Q: What is the target?

A: It is a helix-turn-helix domain-containing protein from Actinomycetota, possibly just one domain of it. The binder is a nanobody of 126 residues.

Q: These are the starting sequences.

Target: MDEKVAKTPRPHMLDVDEVAELLRIKKGSAYEVIRKINAEQEARGRVVIRGRVRSDVFDALYFPEVD

Nanobody: QVQLQESGGGLVQAGGSLTLSCAVSGLNLIFYVFGWFRQAPGKEREFVAAIIHVGEVTYYTDSVKGRFTISRDNAKNTVFLQMNSLKPEDTAVYYCAAREIFTGLRMRSKENYKYWGQGTQVTVSS

In silico complex, binder last:
């Protein structure tokens, strides 16, 4: 079990406001991030929810654990 | 057309400081990891630092931790390397590099970086 996990368990899905806050970017840019991640996930045959992104997928890209 | 252009290199005495800049064009920076690499004469290009996004996720080779700080300013399309407490062994050509976030997982591997600048010389005299 890893101690670096955020104080509150991260939701299974992130919305645009949460992505914008995590990356410290404008809402429009956060929407683009979600769209691009979801397009990549759909291209791999995975189901996506419009306007939301899986937190584990997002974290693997923007908050990877170690080098 | 993607371009990375380094600047800010030069000659500096040991213990001194320099700030390197990398001007980026042709990329939306939020979708890219940026790194700094360096190459001393007769040595392979080695990883120095990388940054995934504004202010949060940074990586450093052990020899520069606590002395170098990578940062970026998305509004200015610029990536920076603040180099403090410089030592003669920091002498090298410094390269800015970029890779897509969606390719490769290893930040330190130069093979994962698609775009490269021309380099800027940093020389640290004793």
């Amino acid at each position: 079990m890893d101690e670096k996990v955020a104080k509150t368990p991260r939701p299974h899905m992130l919305d645009v406001d949460e992505v914008a806050e995590l990356l410290r970017i404008k809402k429009g840019s956060a929407y683009e991030v979600i769209r691009k991640i979801n397009a990549e996930q759909e291209a791999r045959g995975r189901v996506v929810i419009r306007g939301r992104v899986r937190s584990d997928v997002f974290d693997a890209l923007y908050f990877p654990e170690v080098d | 057309q993607v371009q990375l252009q380094e600047s800010g290199g030069g000659l500096v005495q040991a213990g001194g400081s320099l700030t390197l800049s990398c001007a980026v064009s042709g990329l939306n920076l939020i979708f890219y990891v940026f790194g700094w690499f360096r190459q001393a004469p007769g040595k392979e290009r080695e990883f120095v630092a990388a940054i995934i996004h504004v202010g949060e996720v940074t990586y450093y080779t052990d020899s520069v931790k606590g002395r170098f700080t990578i940062s970026r300013d998305n509004a200015k399309n610029t990536v920076f390397l603040q180099m403090n407490s410089l030592k003669p062994e920091d002498t090298a050509v410094y390269y800015c590099a970029a890779r897509e976030i969606f390719t490769g997982l290893r930040m330190r591997s130069k093979e994962n970086y698609k775009y490269w600048g021309q380099g800027t010389q940093v020389t640290v005299s004793s």

Where is the site?

A: It spans the target's helical face around Val33 and Lys36, and the stretch from Leu61 to Asp67. Numbering is sequential along each chain, not an antibody scheme. All structures and binding effects here are computational predictions, not experimental measurements.

Q: Does Phe31→Arg, in the binder's CDR1, improve the fit with the target?

A: No, predicted binding worsens greatly. Phe31 lies against target Glu32, Val33 and Lys36, and with arginine the binder cannot be placed reliably. A flexible cation probably replaces the ring poorly, especially beside a lysine.

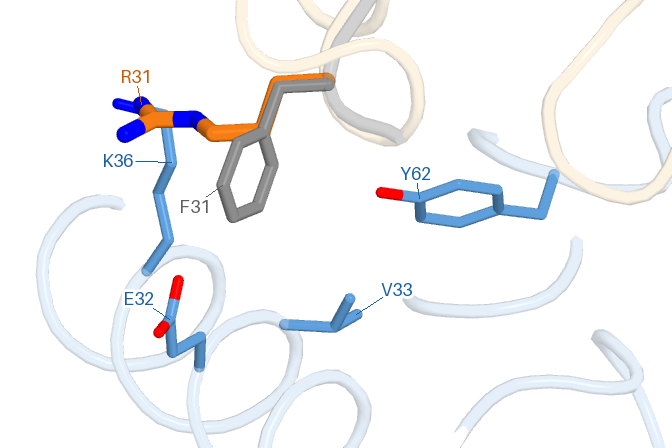
Phe31→Arg overlaid on the parent's pose near target Glu32, Val33 and Lys36, with the old side chain gray, the new one orange and target residues blue. Dashes in these pictures mark polar contacts in a single prediction; only those that persist from model to model count as bonds in the text.

Q: Suppose someone swaps in Ile30→Gly and Phe31→Leu. Is that an upgrade?

A: No, a large predicted downgrade, with no dependable pose. Ile30 normally touches target Val33 and makes a backbone hydrogen bond with target Tyr62. Both mutations remove nonpolar surface from CDR1, but their effects cannot be separated.

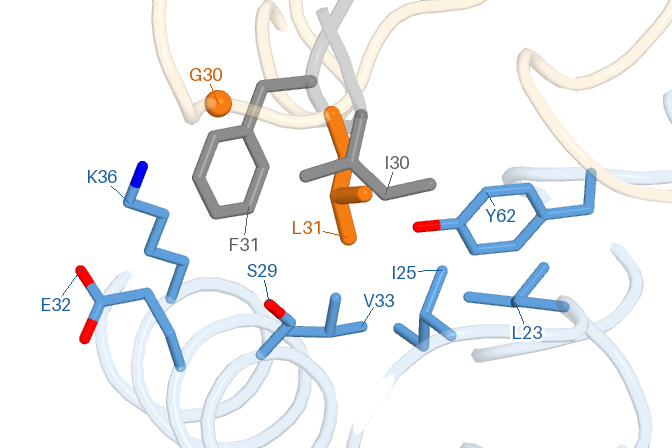
Ile30→Gly and Phe31→Leu near target Glu32, Val33, Lys36 and Tyr62.

Q: What would you expect from His53→Gly in CDR2 with Glu100→Asp in CDR3?

A: Expect stronger binding, probably. His53 touches target Tyr62 and Phe63 and hydrogen-bonds to the Tyr62 backbone. Glycine gives that up, but binder Val54 gains contact with target Ile25 and Tyr62, perhaps because the loop can resettle. Position 100 has no lasting target contact either way, and neither mutation can be credited alone. This becomes the parent sequence, the best so far and the basis for further mutations.

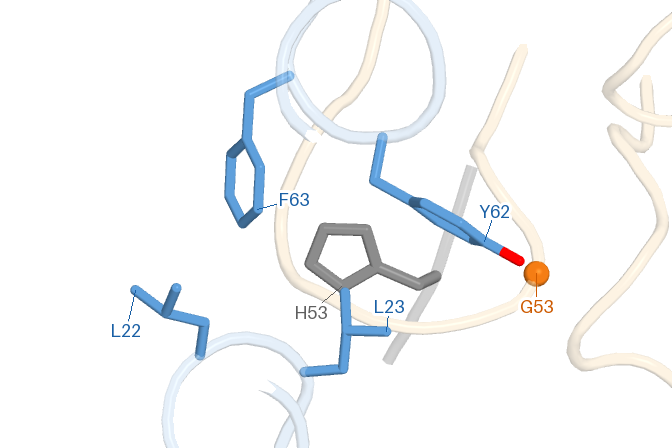
His53→Gly near target Leu23, Tyr62 and Phe63.

Q: Does the variant with Val54→Ile and Gly55→Glu bind less well than the parent sequence?

A: Yes, far less well in the prediction, and its placement is uncertain. Val54 nestles among target Leu23, Ile25 and Tyr62, while Gly55 grazes Leu23. Both replacements are larger and may crowd this part of CDR2.

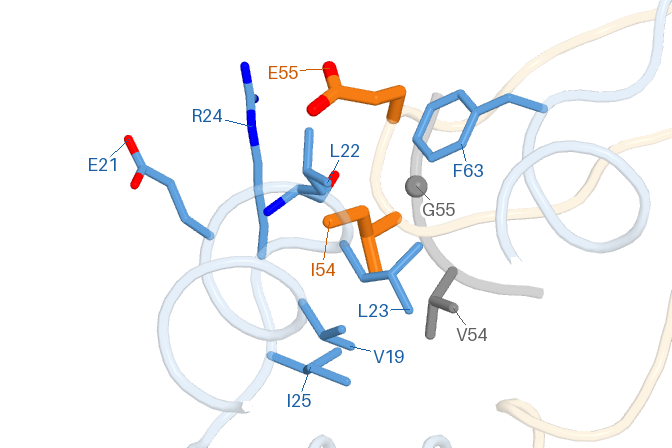
Val54→Ile and Gly55→Glu overlaid on the parent's pose near target Leu23, Arg24 and Ile25.

Q: Does binding survive Gly55→Lys and Phe102→Tyr intact?

A: No, it is predicted to weaken sharply, leaving no trustworthy pose. Phe102, in CDR3, rests against target Lys36, Ile37, Glu40 and Leu61. An added hydroxyl could be costly to bury there, or lysine may not fit where glycine skims target Leu23.

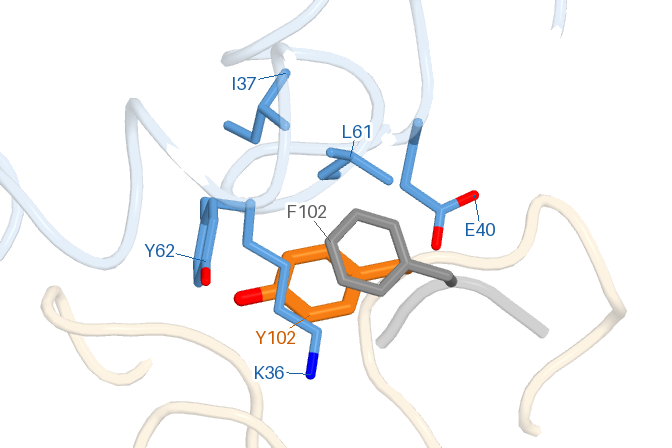
Phe102→Tyr overlaid on the parent's pose near target Lys36, Ile37, Glu40 and Leu61.

Q: Do Tyr59→Asn and Ile101→Lys make the surfaces more complementary?

A: No, computed binding is far worse, and the pose is unresolved. In the parent sequence, Tyr59 of CDR2 hydrogen-bonds to the target's Pro64 backbone and touches its Val66, while Ile101 of CDR3 meets target Leu61 and Tyr62. Asparagine may be too short, and lysine brings charge to a hydrophobic patch; either could be responsible.

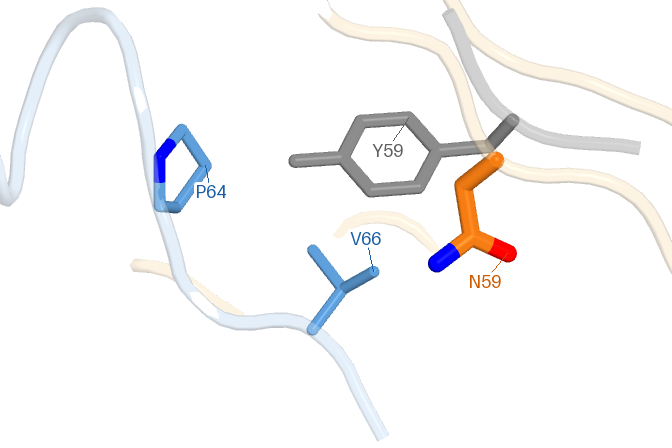
Tyr59→Asn near target Pro64 and Val66.

Q: Would swapping in Tyr59→Arg be an upgrade?

A: Yes, a predicted upgrade. Arginine loses the contact with target Val66 but is long enough to keep the hydrogen bond to the Pro64 backbone. Binder Arg108 also gains a backbone hydrogen bond with target Asp67. Positive charge plausibly suits this acidic tail. Arg59 joins the parent sequence.

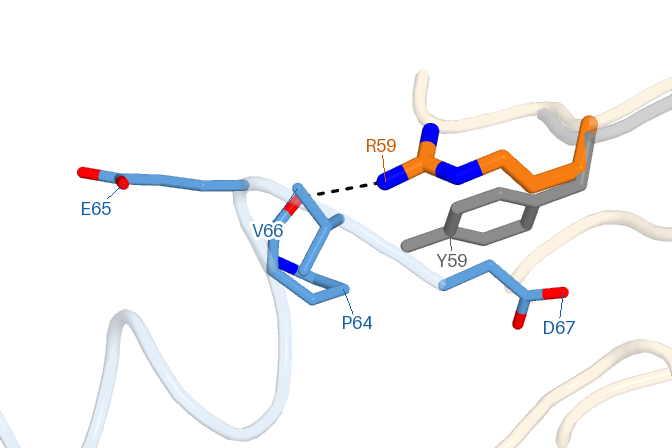
Tyr59→Arg near target Pro64, Glu65, Val66 and Asp67.

Q: What should we expect from Leu29→Phe in CDR1 with Glu56→Gln in CDR2?

A: Probably stronger binding. Glu56 forms a salt bridge with target Arg24, whereas neutral glutamine simply lies against it. Neither residue at binder position 29 keeps a target contact. The contacts do not explain the gain or assign it to one mutation. Both are carried forward.

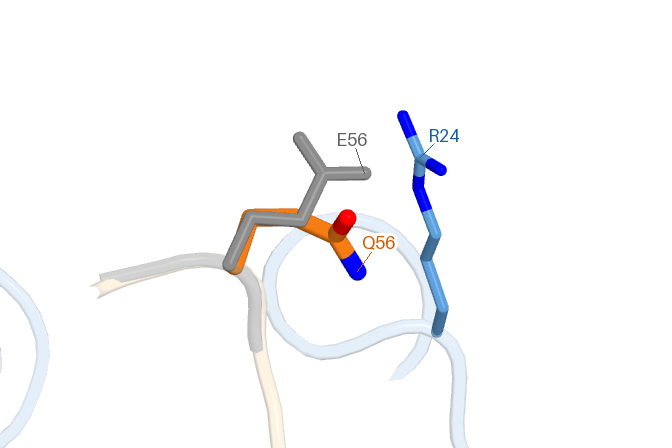
Glu56→Gln beside target Arg24.

Q: Does the variant with Ile30→Arg and Arg59→Met bind less well?

A: Yes, it is modelled as far weaker, with no reliable placement. Ile30 now sits against target Ser29, Glu32 and Val33, where arginine may be too long and polar. Methionine also cannot donate Arg59's side-chain hydrogen bond to target Pro64. The blame may be shared.

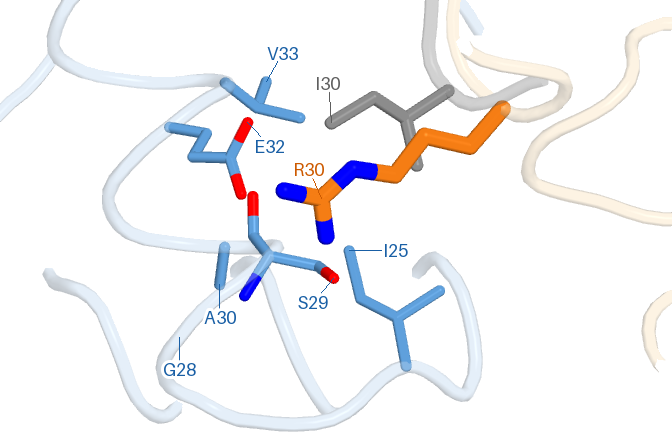
Ile30→Arg overlaid on the parent's pose near target Ser29, Glu32 and Val33.

Q: Does binding come through Gly55→Glu on its own?

A: No, predicted binding falls steeply. Gly55 now makes a backbone-to-backbone hydrogen bond with target Leu23, but glutamate holds no contact. Binder Ile30 also loses target Ser29, and binder Val54 loses target Ile25. Glycine's small size or backbone freedom seems necessary, which fits both earlier variants at this position.

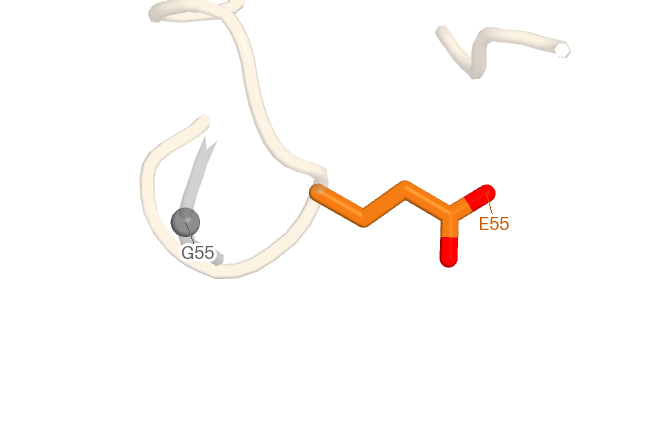
Gly55→Glu, with the parent binder overlaid on the variant's pose.

Q: Does Gly104→Arg, in CDR3, improve complementarity?

A: No, predicted binding is about unchanged. Glycine has no lasting target contact. Arginine reaches target Leu61 but also approaches the like charge of target Arg44, so the effects may cancel. The parent sequence keeps glycine.

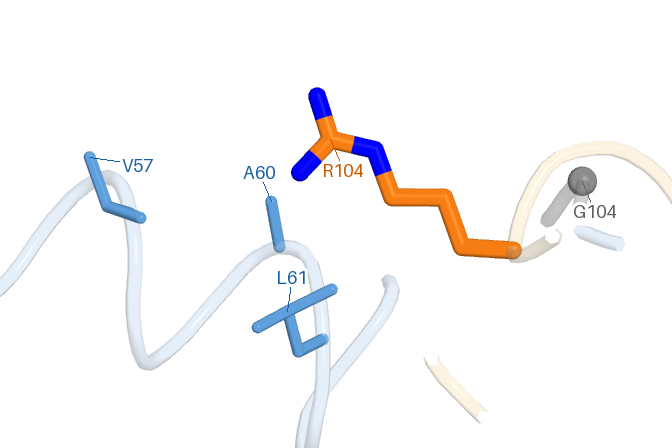
Gly104→Arg near target Val57, Ala60 and Leu61.

Q: Suppose Ile52→Ala goes into CDR2. Is that an upgrade?

A: No, a large computed downgrade. Isoleucine spans target Tyr62 and Pro64, while alanine only brushes Tyr62. The binder also loses Ile30's contact with Ser29, Val54's with Ile25 and Gly55's hydrogen bond with Leu23. Ile52's bulk appears to help seat the wider interface.

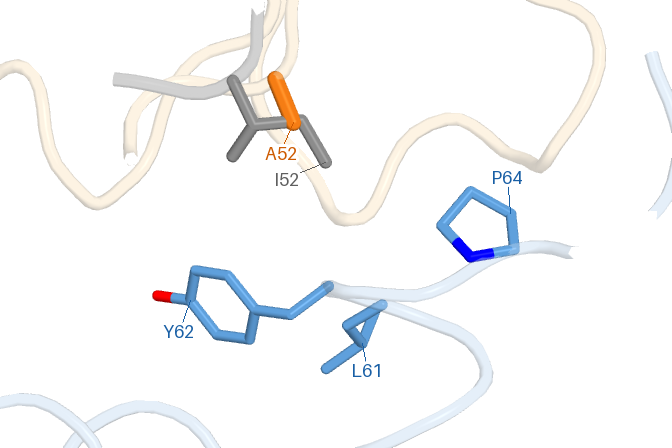
Ile52→Ala near target Leu61, Tyr62 and Pro64.

Q: What would you expect from Ile52→Ala together with Thr58→Ala?

A: Expect much weaker binding. Ala52 only grazes target Tyr62 and Pro64, and the links to target Ser29 and Leu23 again disappear. Binder position 58 stays off the target either way, so the shortened side chain at 52 is probably explanation enough.

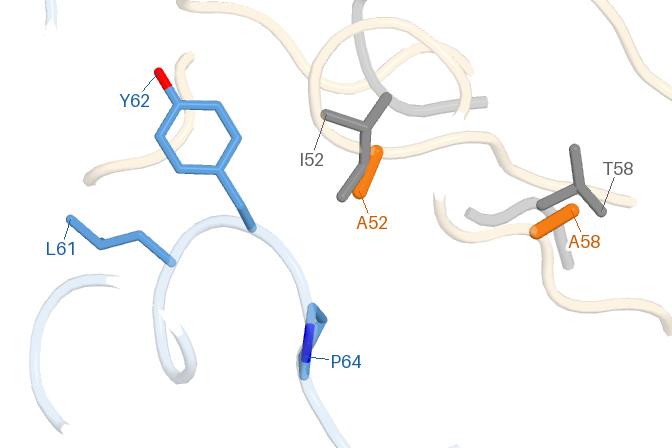
Ile52→Ala and Thr58→Ala, with target Leu61, Tyr62 and Pro64.

Q: Does the Phe31→His variant bind less well than the parent sequence?

A: Yes, less well by prediction. Histidine keeps contact with target Glu32 and Lys36 but loses Val33. A smaller, more polar ring apparently does only part of phenylalanine's job, consistent with the earlier arginine result.

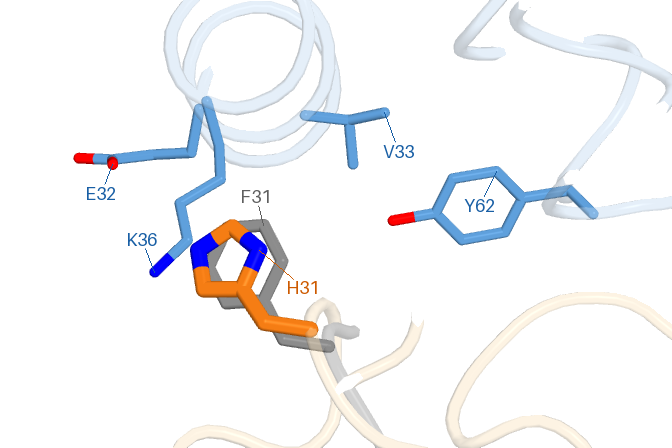
Phe31→His near target Glu32, Val33 and Lys36.

Q: Does binding survive Ile52→Val and Arg108→Pro intact?

A: No, modelled binding weakens greatly. Valine keeps target Tyr62 but loses Pro64. In CDR3, proline removes Arg108's packing and salt bridge with target Asp67. Binder Arg59 picks up target Val66, evidently without compensating. Either mutation could drive the loss.

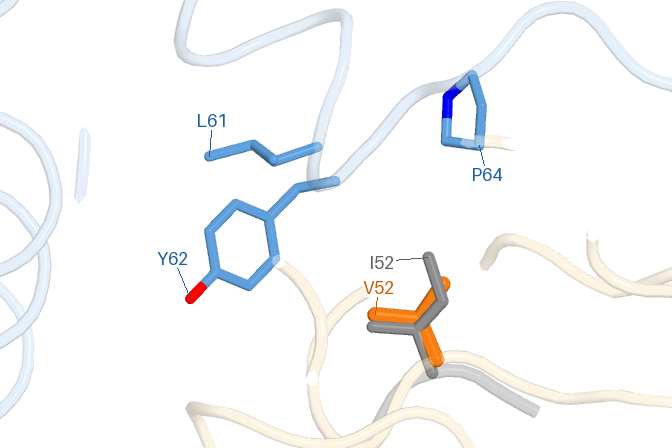
Ile52→Val near target Leu61, Tyr62 and Pro64.

Q: Does Val54→Leu improve the fit?

A: No, predicted binding worsens. Leucine only skims target Leu23 and Ile25 and loses Tyr62. Binder Gln56 shifts from target Arg24 to Leu23 and Phe63, while Gly55's hydrogen bond and Ile30's contact with target Ser29 vanish. The longer side chain seems to displace the loop.

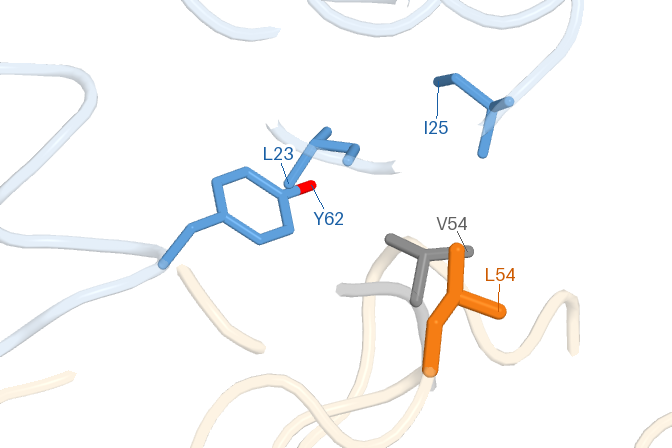
Val54→Leu near target Leu23, Ile25 and Tyr62.

Q: Which design is best overall?

A: The one carrying Leu29→Phe, His53→Gly, Glu56→Gln, Tyr59→Arg and Glu100→Asp. It is predicted to bind far better than the starting design, with moderate confidence in the interface.

Its sequence is: QVQLQESGGGLVQAGGSLTLSCAVSGLNFIFYVFGWFRQAPGKEREFVAAIIGVGQVTRYTDSVKGRFTISRDNAKNTVFLQMNSLKPEDTAVYYCAARDIFTGLRMRSKENYKYWGQGTQVTVSS

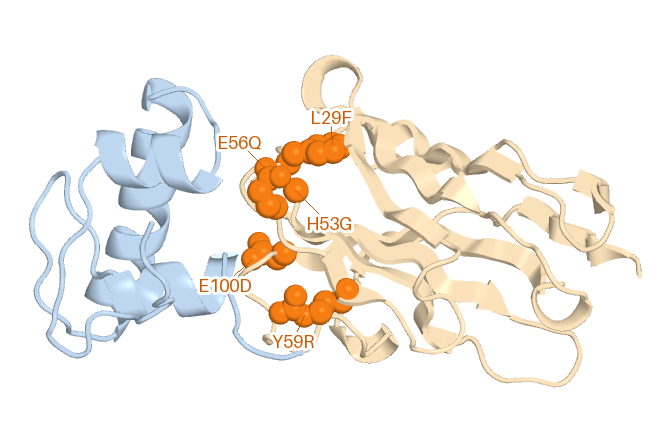
The final complex, with the target pale blue, the binder pale orange and side chains that differ from the start as orange spheres.

Q: What does this target want from a binder?

A: The predictions favor closely fitted hydrophobic side chains. Binder Ile30 and Phe31 cover the helix around target Val33, Ile52 spans target Tyr62 and Pro64, and compact Val54 fits among target Leu23, Ile25 and Tyr62. Binder Ile101 and Phe102 meet target Leu61 and nearby residues, though these two and Ile30 are only varied alongside other mutations.

Around that core, they favor binder Gly55 for a backbone hydrogen bond with target Leu23, a long donor at binder position 59 for the target's Pro64 backbone, and binder Arg108 against target Asp67. The best design has glycine at 53 and neutral glutamine at 56, though each arrives with a second mutation.

They argue against charged or polar replacements at binder position 31, shrinking 52, enlarging 54 and putting a long charged side chain at 55.